# A nanobody against a DUF4258 domain protein

The binder covers the N-terminal strand of a DUF4258 domain-containing protein from Candidatus Levybacteria, along with a nearby helix, the loop after it and parts of neighboring strands. The nanobody's CDR2 and adjoining framework run along the N-terminal strand, while CDR3 lies by the helix and loop.

Target: MVSSSIVWTNHALLRLRARKLSRQIVEEAVLAPDKTLVNKKGSTEYHKIVKNQTIVAVVKKNEKGEGVVVSAWCNPPNPGTRDFRQKKRYYQMQNASFAKKLWLTFLDQIGL

Starting nanobody: QVQLQESGGGLVMTGGSLRLSCAVSGRIDSLYAVAWFRQAPGKEREFVSGMLVAVNIKYSADSVKDRFTISRDKTKNTVYLQMNSLKPEDTAVYYCAATSKLFTRSGFSPEEYDYWGQGTQVTVSS

The two are predicted to dock like this:
């Protein structure tokens, strides 16, 4: 078994739960990525393909020099998450009639 | 192009401490990862502790995680392994290893590392 020094804030952990992502899978993406890149903000992105999803973790160093996961998500999003509902709505809107677009916009306004 | 040289090994009593050093001939910041491995007589080389250089994320075998700490000194271009609460089962040749490439599977496998030092002996007596 292996342990890591990856730091997690309460905010990052709450976002992870909301996206139905485990801490374990995100840490695997950081420790054994398929691809890395530096994004426009200068942070390191770790990408790992797990089955049919890409797990993305964004890591920055804090003031103590520790590696902190500041964001993580998956593509495609997990069912039952806001990201999943928003992606589904996007595709519904692309082919929708005007009336349906209005209905879908109403659903967005009330959180559906 | 990268050369690694370990130092700081020796004989120490159970419960003692020792700090290993790994001098890097190139720039550490050009490396993707650096790690320590060890090999006891009659055993396979095993992972001890490693570091993803760009983000200073450390990862350690559970058997040493509370006792050993990997670190680096940017000004001296050196990687360290601080070993505390040493036990006889920690007796081994310790190797410094590094790579400039992404891991294909994990940083725990020796095959992932392109550059290796000569090793330094650590002996922990009862």
């Amino acid at each position: 078994m292996v342990s890591s020094s990856i730091v997690w804030t309460n905010h990052a952990l709450l976002r992870l739960r909301a996206r139905k992502l485990s801490r374990q899978i995100v840490e695997e993406a950081v420790l054994a990525p398929d691809k890395t890149l530096v994004n426009k903000k200068g942070s390191t992105e770790y990408h790992k393909i797990v089955k049919n999803q890409t797990i993305v973790a964004v890591v920055k160093k804090n003031e103590k020099g520790e590696g902190v996961v500041v964001s993580a998500w998956c593509n495609p999003p997990n069912p039952g998450t806001r990201d999943f509902r928003q992606k589904k709505r996007y595709y519904q809107m692309q082919n929708a009639s005007f009336a349906k677009k209005l209905w879908l916009t109403f659903l967005d306004q009330i959180g559906l | 192009q990268v050369q690694l040289q370990e130092s700081g090994g020796g004989l120490v009593m159970t419960g003692g401490s020792l700090r290993l050093s790994c001098a890097v001939s190139g720039r550490i910041d050009s490396l993707y990862a650096v790690a320590w491995f060890r090999q006891a007589p009659g055993k396979e080389r095993e992972f001890v502790s490693g570091m993803l250089v760009a983000v200073n994320i450390k990862y350690s075998a559970d058997s040493v995680k509370d006792r050993f700490t990997i670190s680096r000194d940017k000004t001296k271009n050196t990687v360290y392994l601080q070993m505390n609460s040493l036990k006889p089962e920690d007796t081994a040749v310790y190797y410094c290893a590094a790579t400039s490439k992404l891991f294909t599977r994990s940083g725990f496998s020796p095959e992932e590392y392109d550059y290796w030092g000569q090793g330094t002996q650590v002996t922990v007596s009862s």

Numbering is sequential along each chain, with no antibody scheme applied. All structures, and all verdicts on whether a substitution strengthens, weakens or preserves binding, come from computation rather than experiment. Each mutant is built on and compared with the baseline, the best design up to that point.

## CDR3 and the target's helix and loop

F103L replaces a phenylalanine that grazes target L31 and P33. For this binder, the substitution is predicted to help binding, and it enters the baseline. Leucine keeps those light contacts and also brushes target A32. A smaller, nonaromatic side chain may settle more easily on this nonpolar patch.

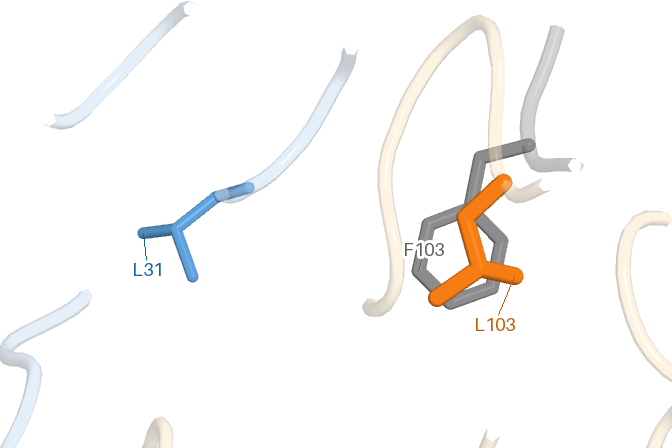
F103L beside target L31, with the old side chain in gray, the new one in orange and the target in blue. Each close-up shows one of several predicted models, with close polar atoms joined by dashes; the text follows the consensus of the predictions, so the two can differ.

L102K changes a leucine that rests against target P33, K35 and T36. For L102K, predicted binding is much lower. Lysine retains only a slight touch on T36, so the likely cost is lost packing, perhaps compounded by a positive charge near target K35.

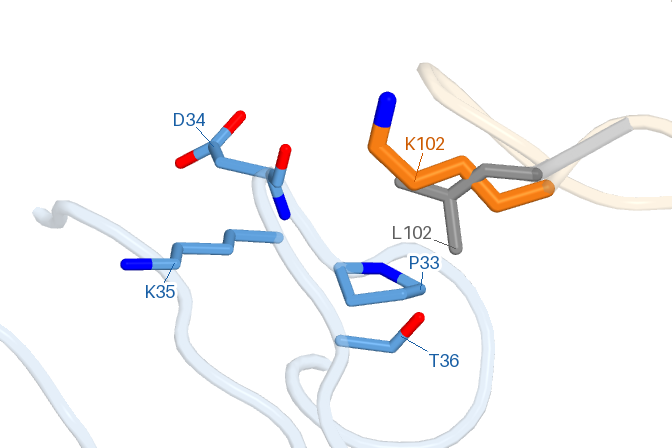
L102K with target P33, D34, K35 and T36.

T104E alters a threonine in light contact with target A32, P33 and K48. Placed in the baseline, it shifts computed binding sharply for the worse. Glutamate still skims A32 and K48 but forms no salt bridge. Its charge is probably a poor match for a largely nonpolar spot with the target's acidic D34 nearby.

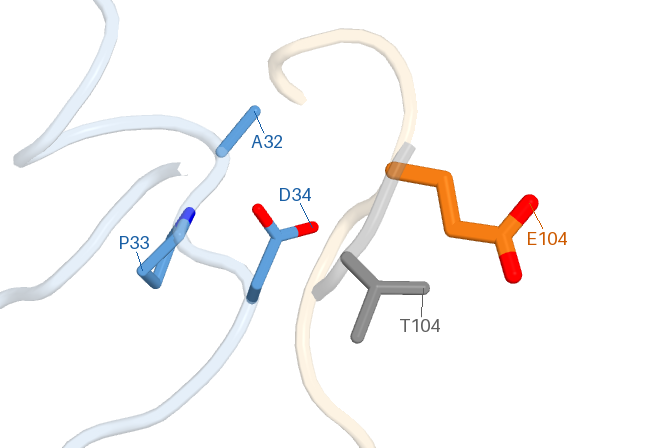
T104E with target A32, P33 and D34.

Y113M replaces a CDR3 tyrosine that has no consistent contact with the target. We'd expect this mutant to bind more strongly than the baseline, and the substitution is carried forward. Methionine makes no lasting contact either, but the interface rearranges. Binder F108 moves from target V2 to L31, and framework F47 takes up V2. Binder L102 loses its packing with target T36, and binder R105 comes close to target K48. The benefit seems indirect, perhaps a change in how CDR3 sits.

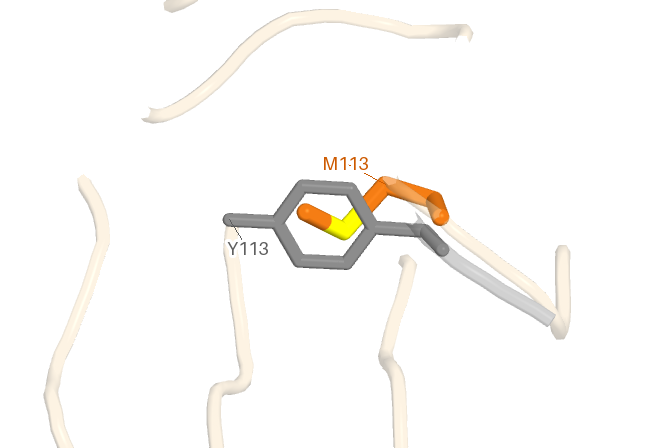
Y113M, with no target residue near enough to draw.

## CDR2 along the N-terminal strand

K58W changes a residue that hydrogen-bonds to target S5 through its backbone. Taken on its own, it appears to disfavor binding in the model. The hydrogen bonds survive and tryptophan adds packing against S5, so the contacts do not explain the decline.

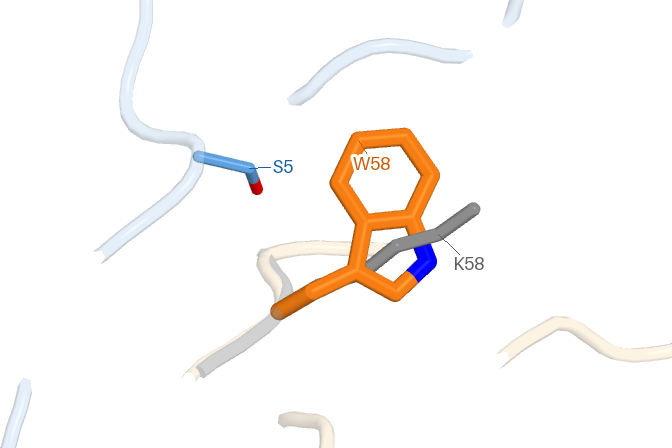
K58W beside target S5.

## CDR3 near target K48

R105S removes an arginine that sits close to the like charge of target K48. For this binder, it is predicted to be binding-neutral and is not kept. Serine just reaches target A32, and binder K65 loses contact with target S3. Any relief from charge repulsion may be small or offset by that loss.

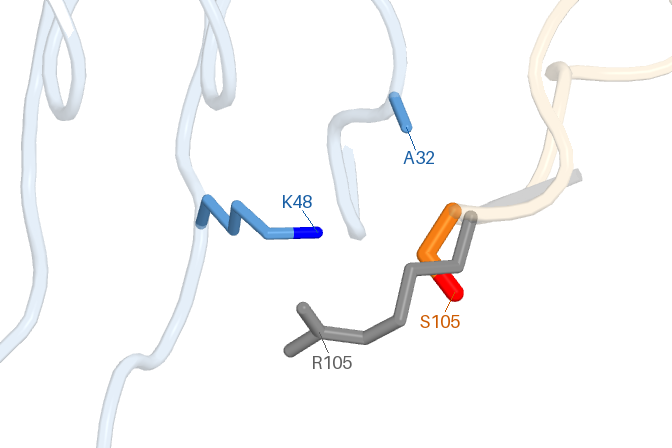
R105S with target A32 and K48.

## CDR2 against the strands and helix

V55W replaces a valine that lies against target Y46 and V59 and shares a backbone hydrogen bond with target G67. Predicted binding for V55W is far lower. The mutant cannot be placed reliably on the target, so its contacts are unknown. Tryptophan is plausibly too large for the space valine fills.

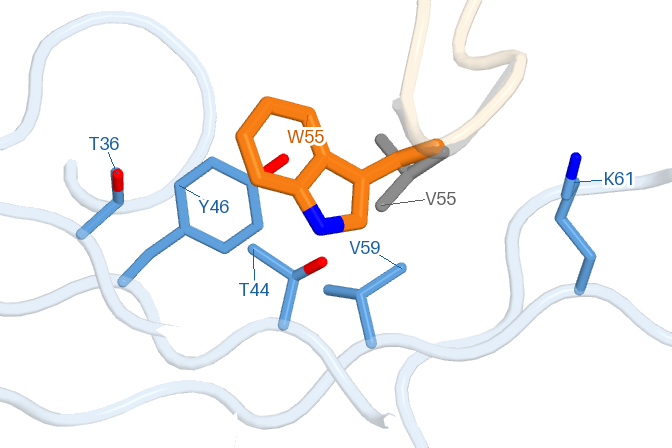
V55W overlaid on the baseline pose, with target T36, T44, Y46, V59 and K61.

L52F changes a leucine in contact with V30 on the target's helix. In the baseline, it shifts modelled binding very unfavorably. No dependable pose emerges here either. A rigid ring may crowd the helix or the neighboring CDR2 residues.

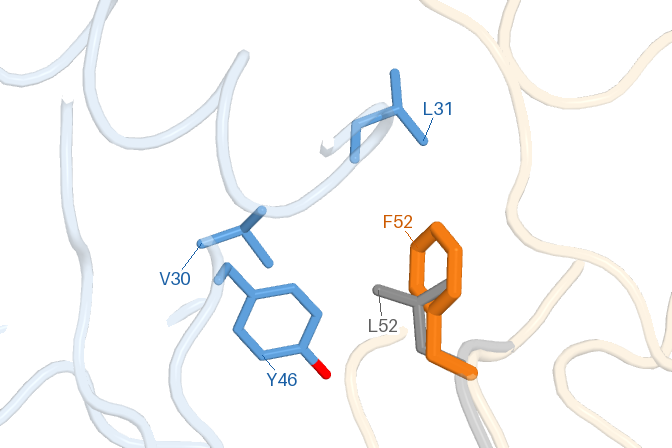
L52F overlaid on the baseline pose, with target V30, L31 and Y46.

## The CDR3 charges

R105Y again replaces the arginine near target K48. We'd expect this mutant to bind far more weakly than the baseline. Its position on the target is uncertain. Since serine is tolerated, the aromatic ring is a likelier problem than the missing charge.

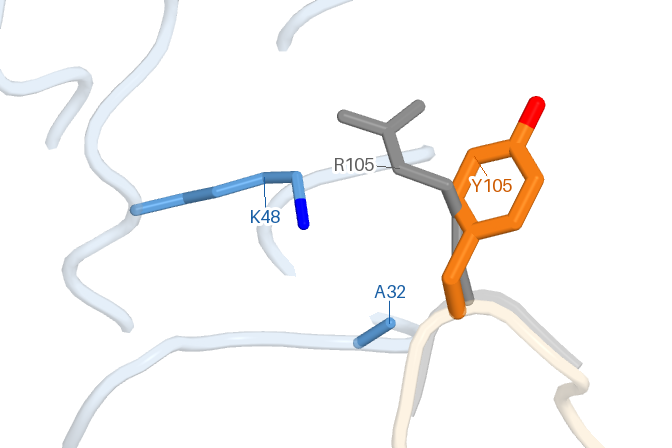
R105Y overlaid on the baseline pose, with target A32 and K48.

E111D shortens a glutamate that makes no regular contact with the target. By itself it appears binding-neutral in the calculation, and the baseline stays unchanged. Aspartate keeps the charge and also stays clear of the target, which probably explains the indifference.

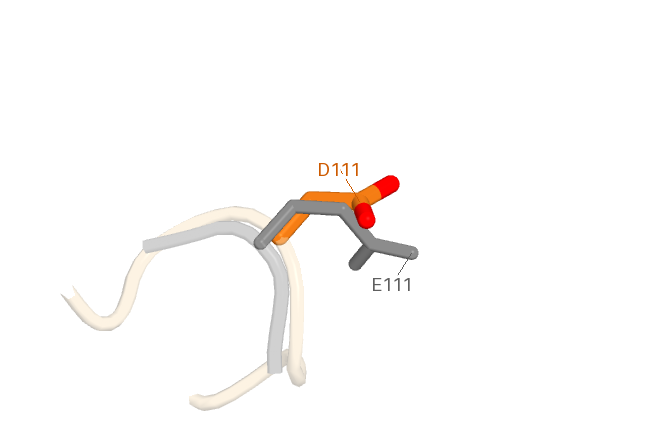
E111D, with no target residue within drawing range.

## CDR2 side-chain size and shape

L52A trims the leucine that meets target V30. For this binder, it is predicted to hinder binding. Alanine has no persistent target contact and probably leaves a gap. With the phenylalanine result, this suggests that the position suits a medium-sized side chain.

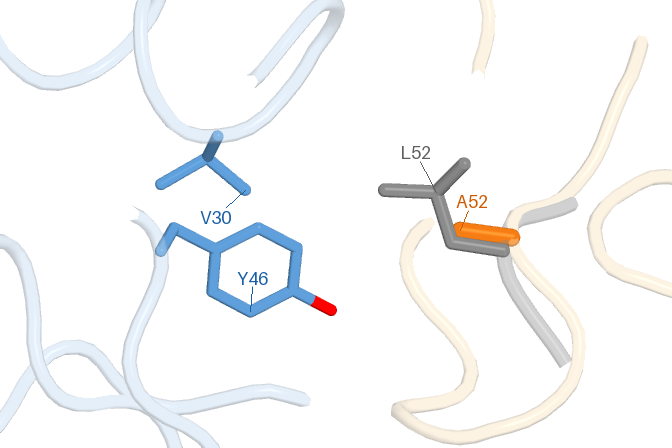
L52A with target V30 and Y46.

K58L revisits the lysine whose backbone pairs with target S5. For K58L, computed binding holds steady, and lysine stays in the baseline. Leucine preserves the hydrogen bonds and adds side-chain contact with S5. The backbone seems to do the work here: the charge is dispensable, and extra packing brings no gain with either leucine or tryptophan.

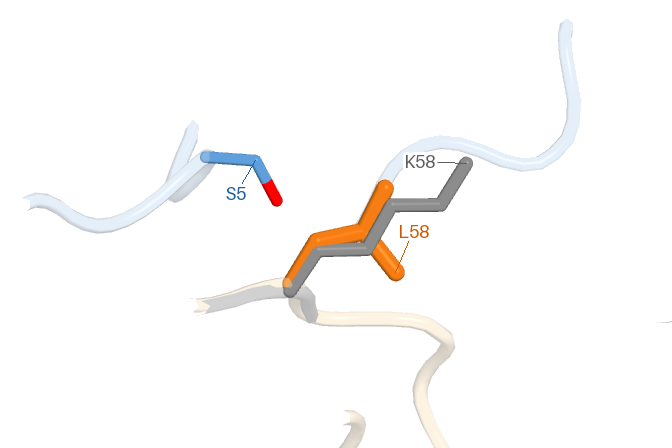
K58L beside target S5.

I57Y replaces an isoleucine nestled against target I6 and G67. Introduced into the baseline, it moves predicted binding strongly downward. The model finds no convincing arrangement for the complex. Tyrosine's bulk and polar hydroxyl probably do not fit this nonpolar recess.

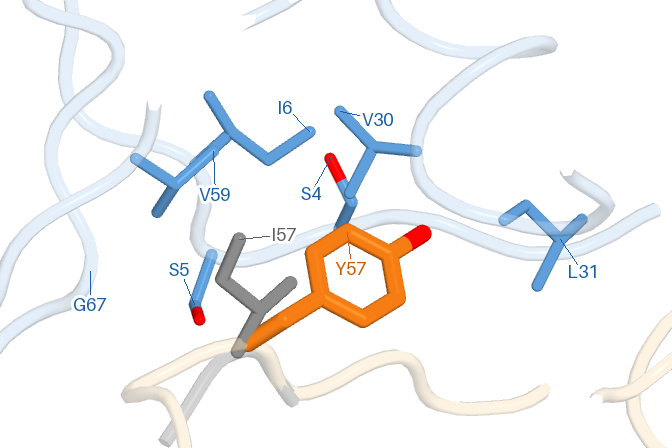
I57Y overlaid on the baseline pose, with target S4, S5, I6, V30, L31, V59 and G67.

I57L swaps the same isoleucine, still against target I6 and G67, for its isomer. We'd expect binding to be much weaker than the baseline's. Leucine touches both residues and target V59 too, so lost contacts are not the explanation. Shape may matter as much as size, since isoleucine branches next to the backbone and favors an extended strand.

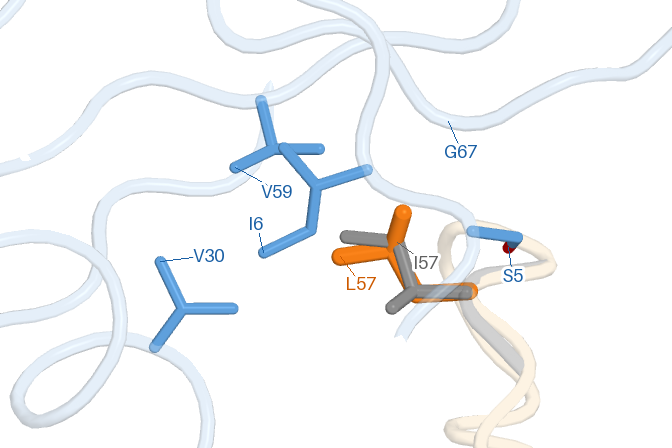
I57L with target S5, I6, V30, V59 and G67.

## CDR3 over the nonpolar patch

L103K changes the leucine that skims target L31, A32 and P33. Taken alone, it appears to disfavor binding in the prediction. Lysine brushes only A32. Elsewhere, binder K65 leaves target S3 and binder R105 moves away from target K48. A charged side chain likely suits this patch less well than leucine does.

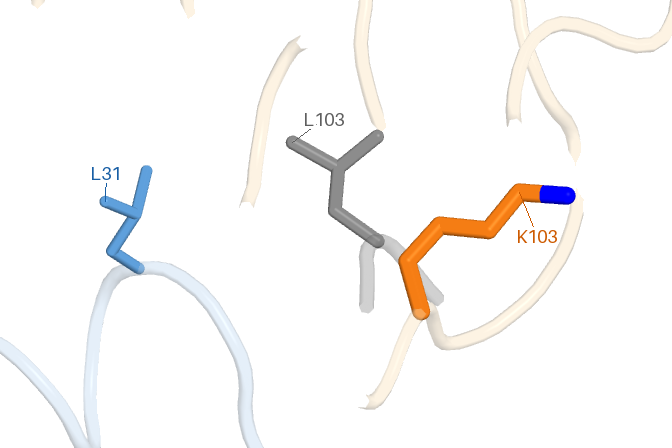
L103K beside target L31.

T104L replaces a threonine that now only grazes target A32. For this binder, it is predicted to help binding, and it joins the baseline. Leucine lightly touches target L31, A32 and P33, and its neighbors shift. Binder L103 now lies against target D34 and K35, while binder L102 trades packing with K35 for a backbone hydrogen bond to target T36. In CDR2, L52 loses target V30 and V55 loses target Y46. A nonpolar side chain here probably reseats CDR3 along the target's strand, an advantage glutamate does not offer.

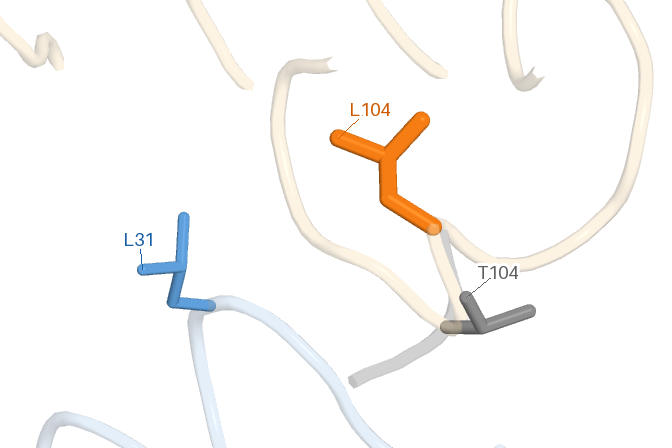
T104L beside target L31, with the previous binder overlaid on the new pose.

## The assembled interface

The best design carries F103L/T104L/Y113M. Its predicted binding is far better than that of the starting nanobody, and its interface is modelled with confidence.

Final nanobody: QVQLQESGGGLVMTGGSLRLSCAVSGRIDSLYAVAWFRQAPGKEREFVSGMLVAVNIKYSADSVKDRFTISRDKTKNTVYLQMNSLKPEDTAVYYCAATSKLLLRSGFSPEEMDYWGQGTQVTVSS

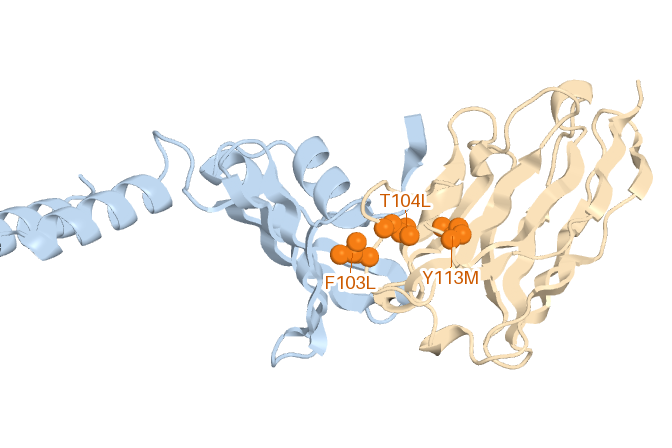
The whole complex, with the target in pale blue, the binder in pale orange and the substituted side chains as orange spheres.

## What this target wants from a binder

The predictions favor a binder that pairs with the target's backbone and fits its nonpolar surface closely. Binder D62, S60, K58 and V55 make backbone hydrogen bonds with target M1, S3, S5 and G67, respectively. Binder F47 covers target V2, and Y59 and F108 meet target L31, though these three aromatics are untested by substitution.

In CDR2, the favored side chains are valine at 55, isoleucine at 57 and leucine at 52, even though L52 no longer rests on target V30 in the final pose. Aromatic replacements fare very poorly at all three, as does leucine at 57, and alanine at 52 is also unfavorable. Position 58 accepts lysine or leucine, but tryptophan is best avoided.

In CDR3, the predictions favor leucines at 102, 103 and 104, spanning target L31 through T36, and disfavor lysine at 102 or 103 and glutamate at 104. Tyrosine should be avoided at 105. Serine is neutral there in an earlier baseline, but R105 forms a salt bridge with target D34 in the final design, so that tolerance may not carry over. Away from the interface, position 111 takes either acidic residue, and methionine is favored over tyrosine at 113.